Client: My target is the bacterial protein CbbY: MQNQSTHARLSCLRGLILDLDGVLADTEDIHRQAYNLAFREAGISLEWSYDDYRSRLIQSAGSKLQGVTVPDGIKDRTAFLDHLYDRKRRHYLELIRSPELKPRPGIVRLVDEALECGVALASASTCAREGAMAILHHCLGAERVRRFITIRAGDDAPRRKPAPDIYLLALEDLALPPENCIAIEDSLHGLEAAHAAGLWTLVTPSQYTVGDDFSPADQIAADLDQGNISIVSLDRDLLRTRIRNDTGLK

My starting binder is this nanobody: DVQLVESGGGLVQPGGSLRLSCAYSGSLSSAFYMDWYRQAPGKERELVAGIFVIEDLEADSTNYADSVKGRFTISRDSAKNTVYLQMNSLKPEDTAVYYCNAFLWGSGSGYDYWGQGTQVTVSS

What does the site look like?

Consultant: The binder's CDR1 and CDR2 meet target helices bearing Leu93, Met133, Ala134 and His137, bordered by charged Arg89, Arg90, Arg97 and Glu130. CDR3 follows the target strand from Thr150 to Arg152, and binder Asp35, Asn101, Phe103 and Asp112 surround target Arg146. Numbering runs sequentially along each chain, with no antibody scheme. All structures and binding effects here are computed, not measured.

Client: Binder Gly106, in CDR3, only grazes target Arg129. Does the G106R mutant retain, exceed or fall short of the starting design's binding?

Consultant: It is predicted to exceed it, and becomes the baseline. Arg106 finds no steady partner, and binder Tyr33 loses contact with target Val145, so the contacts don't explain the gain.

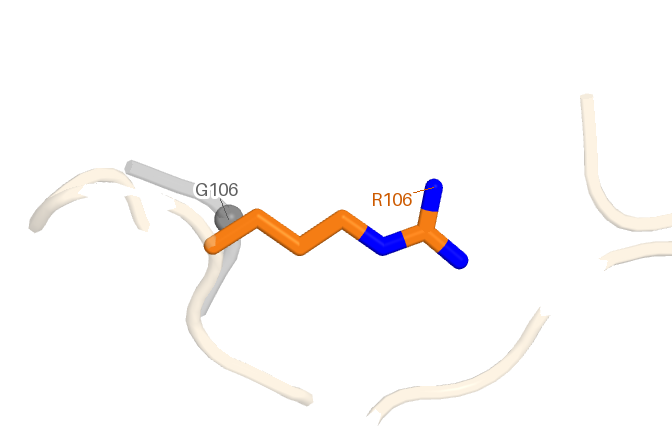
G106R, with the old residue gray and the new one orange; target residues, blue in close-ups, are too distant to appear here. The close-ups each come from a single predicted structure, whose polar contacts are dashed; the text follows the consensus of the predictions, so the two can differ.

Client: Binder Phe52, in CDR2, rests against target Met133 and His137. How does F52H alter the interaction?

Consultant: The predicted interaction is greatly diminished, so Phe52 stays. No reliable binding arrangement emerges. Histidine is smaller and more polar, and probably covers this largely nonpolar patch poorly.

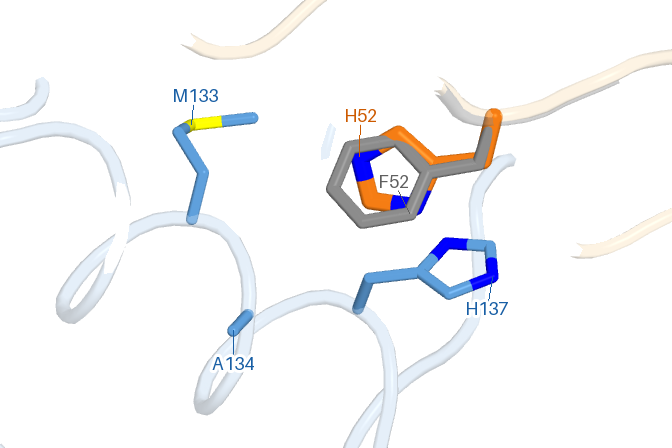
F52H laid onto the earlier pose, beside target Met133, Ala134 and His137.

Client: In CDR2, binder Ile54 touches target Glu130 and Ala134, while binder Leu57 lies against target Leu93, Glu94 and Arg97. Do I54Y and L57K together make a better binder?

Consultant: No, a far worse one by prediction, and neither is kept. The mutant cannot be placed with confidence. Tyrosine may be too bulky, or lysine may be repelled by target Arg97, but their effects can't be separated.

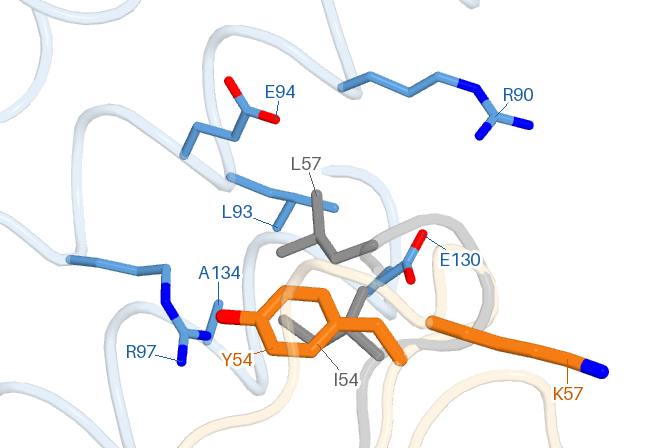
I54Y and L57K with target Leu93, Glu94, Arg97, Glu130 and Ala134.

Client: Binder Asp56, in CDR2, forms salt bridges with target Arg89 and Arg90 and a backbone hydrogen bond to Arg90, and touches the target's like-charged Glu130. True or false: D56E would favor binding.

Consultant: False; predicted binding is about the same, and Asp56 stays. Glu56 keeps the bridge to Arg89, loses Arg90 and remains near Glu130. The exact reach of the acid seems to matter little.

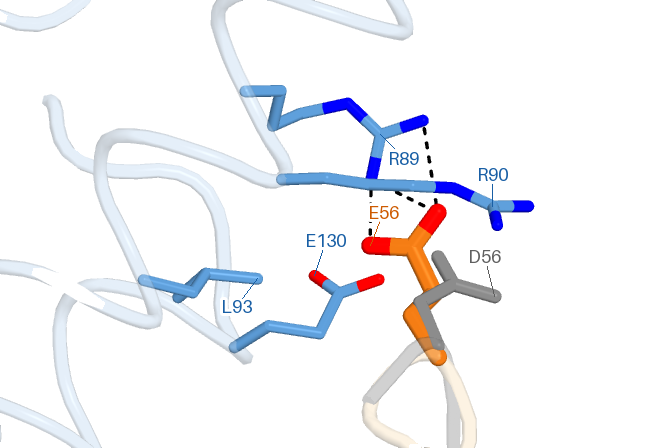
D56E among target Arg89, Arg90, Leu93 and Glu130.

Client: The backbone of binder Gly108, in CDR3, hydrogen-bonds to target Thr150. Frankly, is G108L bad news for binding?

Consultant: Yes, predicted binding suffers badly, so Gly108 stays. Leu108 holds no stable contact. Farther off, binder Ser61 gains a hydrogen bond to target His137, but CDR2 loses its backbone bonds to target Arg90 and Arg97. A bulky hydrophobic group here may shift the whole binder.

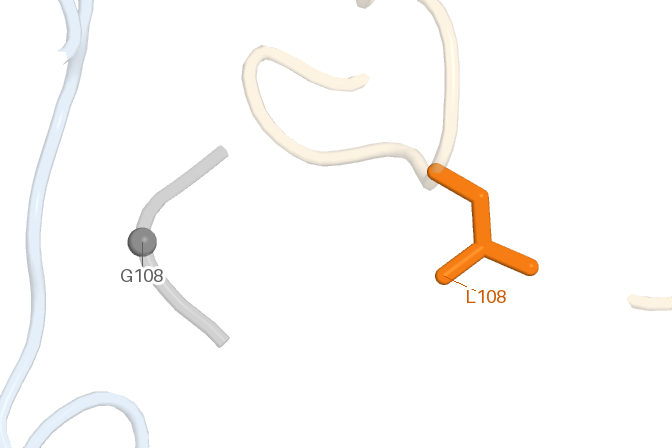
G108L, with the old binder laid onto the new pose and no target residue near enough to draw.

Client: In CDR3, binder Trp105 leans on target Met133, Phe148 and Ile151, while binder Ser109 has no regular partner. Does W105Y with S109R retain, exceed or fall short of the baseline's binding?

Consultant: It exceeds it in the predictions, and both mutations join the baseline. Tyr105 fits against target Met133, Thr150 and Ile151 and hydrogen-bonds to the target backbone at Val145 and Phe148. Arg109 forms a salt bridge with target Asp173. An aromatic ring with an anchoring hydroxyl plausibly helps, as may the charge pair, but neither is tested alone.

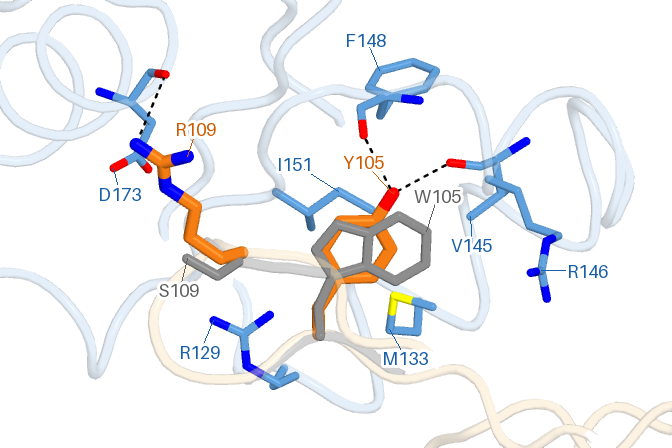
W105Y and S109R with target Met133, Val145, Phe148, Ile151 and Asp173.

Client: Given those ring contacts and hydrogen bonds at binder Tyr105, how does Y105D alter the interaction?

Consultant: The modelled interaction is sharply diminished, and Tyr105 stays. Asp105 trades them all for a salt bridge with target Arg129, which apparently cannot replace a ring filling the space by target Met133 and Ile151.

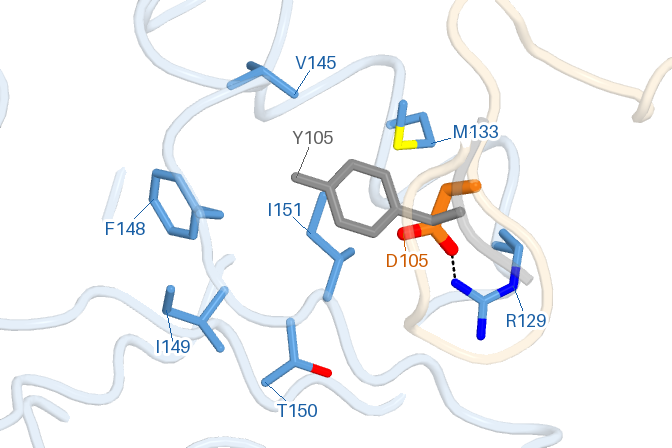
Y105D with target Arg129, Met133, Val145, Phe148, Thr150 and Ile151.

Client: Binder Gly108 now makes backbone hydrogen bonds to target Thr150 and Ile151. Does G108D make a better binder?

Consultant: No, it is predicted to be about the same, and isn't kept. Asp108 retains only the Thr150 bond, and binder Arg109 loses its salt bridge. New contacts from binder Ile54 to target Leu93 and binder Tyr105 to target Phe148 may compensate. A short polar side chain seems easier to accommodate than leucine.

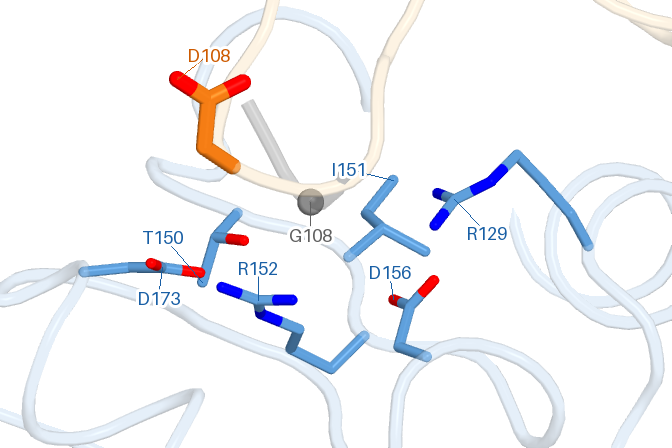
G108D near target Thr150, Ile151, Arg152 and Asp173.

Client: Binder Tyr33, in CDR1, hydrogen-bonds to target His137 and nestles against it and target Ala142 and Val145. True or false: Y33G would favor binding.

Consultant: False; it is expected to disfavor binding strongly, so Tyr33 stays. Gly33 has no lasting contact, and binder Phe52 loses target Ala134. Gains elsewhere, including a hydrogen bond from binder Tyr37 to target Arg146, seem unable to offset the missing ring.

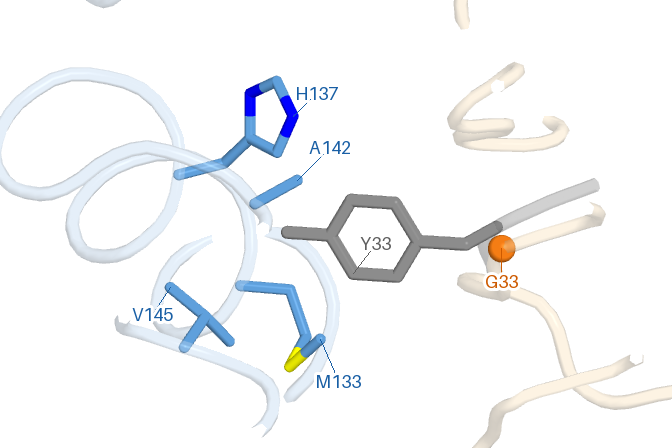
Y33G with target Met133, His137, Ala142 and Val145.

Client: Binder Ala31, in CDR1, touches target Glu130 and Met133, and binder Phe103, in CDR3, lies against target Arg146. Honestly, is A31G with F103L bad news?

Consultant: Yes, computed binding suffers heavily, and both are dropped. Gly31 only brushes Met133. Leu103 still meets Arg146, but binder Tyr105 loses target Thr150. The cost could come from the missing methyl group, from losing an aromatic face against arginine, or from both.

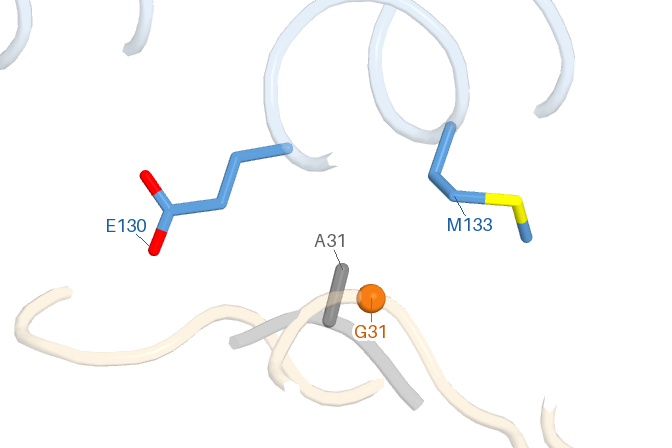
A31G beside target Glu130 and Met133.

Client: Back to binder Gly108 and its backbone bonds to target Thr150 and Ile151. Does G108H retain, exceed or fall short of the baseline's binding?

Consultant: It is predicted to fall short, so glycine stays. His108 keeps those bonds and also touches and hydrogen-bonds to target Arg152. However, binder Ser107 loses its own bond to Arg152, and binder Phe52 and Tyr105 each lose some packing. As with leucine, bulk here probably disturbs the fit elsewhere.

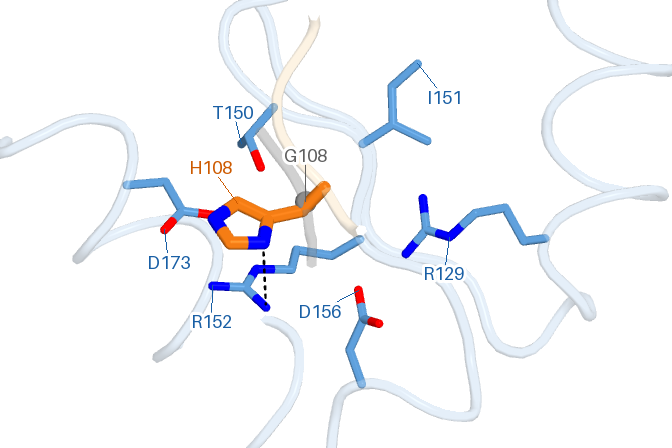
G108H near target Arg129, Thr150, Ile151 and Arg152.

Client: Binder Asp56 still has its salt bridges to target Arg89 and Arg90. How does D56L alter the interaction?

Consultant: The predicted interaction is enhanced, and D56L joins the baseline. Leu56 gives up the bridges, keeps the backbone bond to Arg90, and settles against target Arg89, Arg90, Leu93 and Glu130. Long charged side chains have hydrocarbon stems, and covering these and Leu93 may be worth more than the ion pairs either acid offers. Removing negative charge near Glu130 may also help.

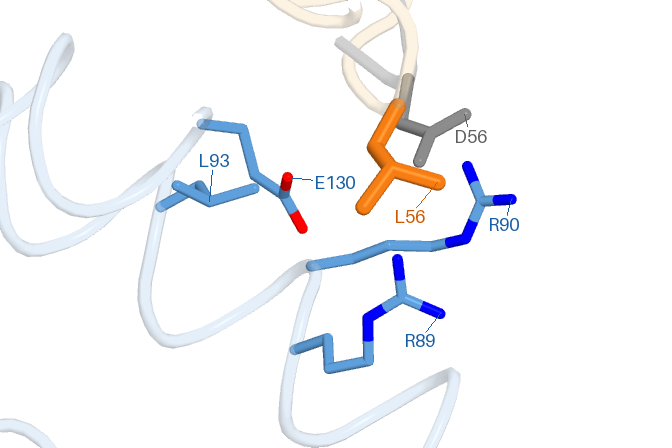
D56L among target Arg89, Arg90, Leu93 and Glu130.

Client: Binder Glu55, in CDR2, has no consistent contact, and binder Gly110, in CDR3, just skims target Ile149. Do E55A and G110P make a better binder?

Consultant: No, predicted binding is essentially no different, and the baseline stands. Ala55 and Pro110 are just as peripheral. Binder Arg109 again loses its bridge to target Asp173 without a net cost, suggesting that this bridge is dispensable.

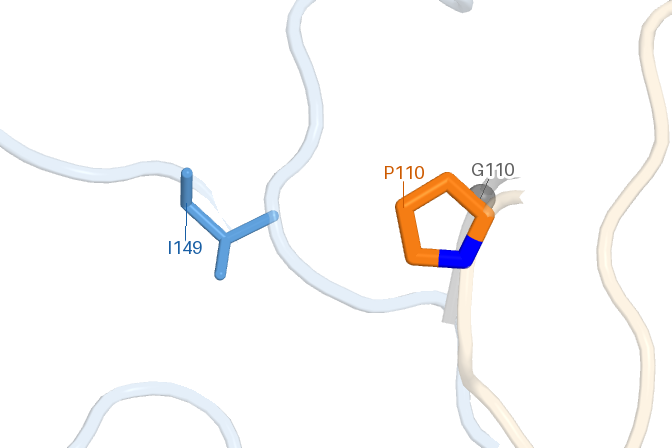
G110P beside target Ile149.

Client: Binder Phe52 currently covers target Met133, Ala134 and His137. True or false: F52V would favor binding.

Consultant: False; it would greatly disfavor binding, by prediction, so Phe52 stays. Val52 reaches only His137, and binder Tyr33 loses its hydrogen bond to that residue, though some contacts form elsewhere. Together with F52H, this suggests the position needs both size and hydrophobicity.

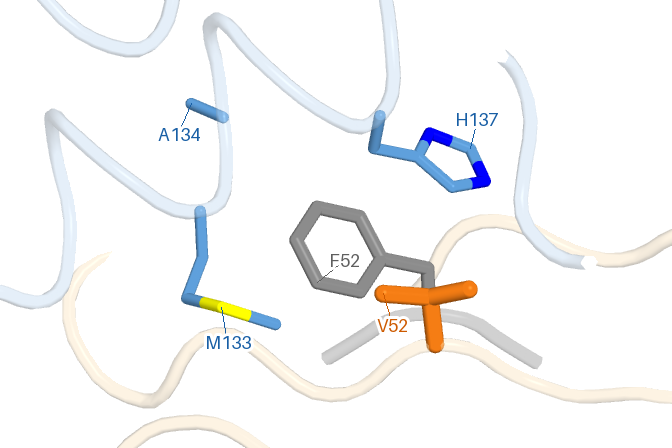
F52V with target Met133, Ala134 and His137.

Client: The backbone of binder Ala59, in CDR2, hydrogen-bonds to target Arg97, and binder Phe103 rests on target Arg146. Plainly, is A59I with F103L bad news?

Consultant: Yes, modelled binding suffers, and neither is kept. Both contacts survive, so Ile59 adds bulk without a new partner. Binder Tyr105 loses target Thr150, as in the other F103L mutant. That casts suspicion on Leu103, although it is never tested alone.

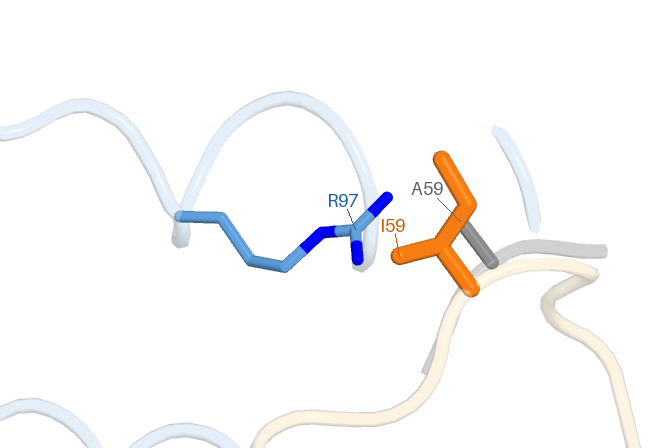
A59I beside target Arg97.

Client: Binder Leu57 lies across target Leu93, Glu94 and Arg97. Does L57D retain, exceed or fall short of the baseline's binding?

Consultant: It falls short in the predictions, so Leu57 stays. Asp57 still touches Leu93 and gains a salt bridge with Arg97, but loses Glu94, while binder Ala59 loses its backbone bond to Arg97. Leucine's broader nonpolar surface probably suits this helix better than a charge does.

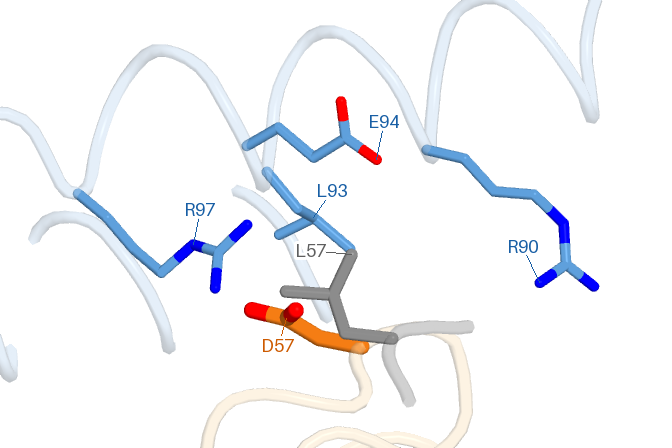
L57D with target Arg90, Leu93, Glu94 and Arg97.

Client: Which design comes out best overall?

Consultant: The one carrying D56L, W105Y, G106R and S109R. It is predicted to bind far better than the start, with a confidently modelled interface. Its sequence is: DVQLVESGGGLVQPGGSLRLSCAYSGSLSSAFYMDWYRQAPGKERELVAGIFVIELLEADSTNYADSVKGRFTISRDSAKNTVYLQMNSLKPEDTAVYYCNAFLYRSGRGYDYWGQGTQVTVSS

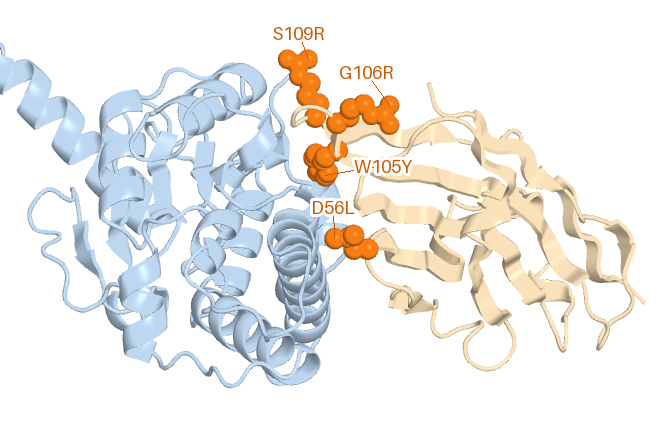
The whole final complex, with the target pale blue, the binder pale orange and the side chains that differ from the start as orange spheres.

Client: So what does this target want from a binder?

Consultant: The predictions favor an aromatic core: binder Phe52 over target Met133, Ala134 and His137, binder Tyr33 bonded to His137, and binder Tyr105 reaching the target backbone at Val145 and Phe148. Around target Leu93, they favor leucines at binder positions 56 and 57 over acids, even though the nearby arginines offer salt bridges.

Along the target strand, they favor backbone hydrogen bonds with glycine at binder position 108, where aspartate is tolerated but leucine and histidine are not. Binder Arg106 is favored for no evident reason. The best design also keeps binder Asp35, Asn101, Phe103 and Asp112 around target Arg146, though the polar ones are untested. Support for binder Phe103, Ala31, Ile54 and Ala59 comes only from paired mutations.

They disfavor shrinking the core aromatics, crowding the strand, and trading a well-fitted nonpolar side chain for a salt bridge.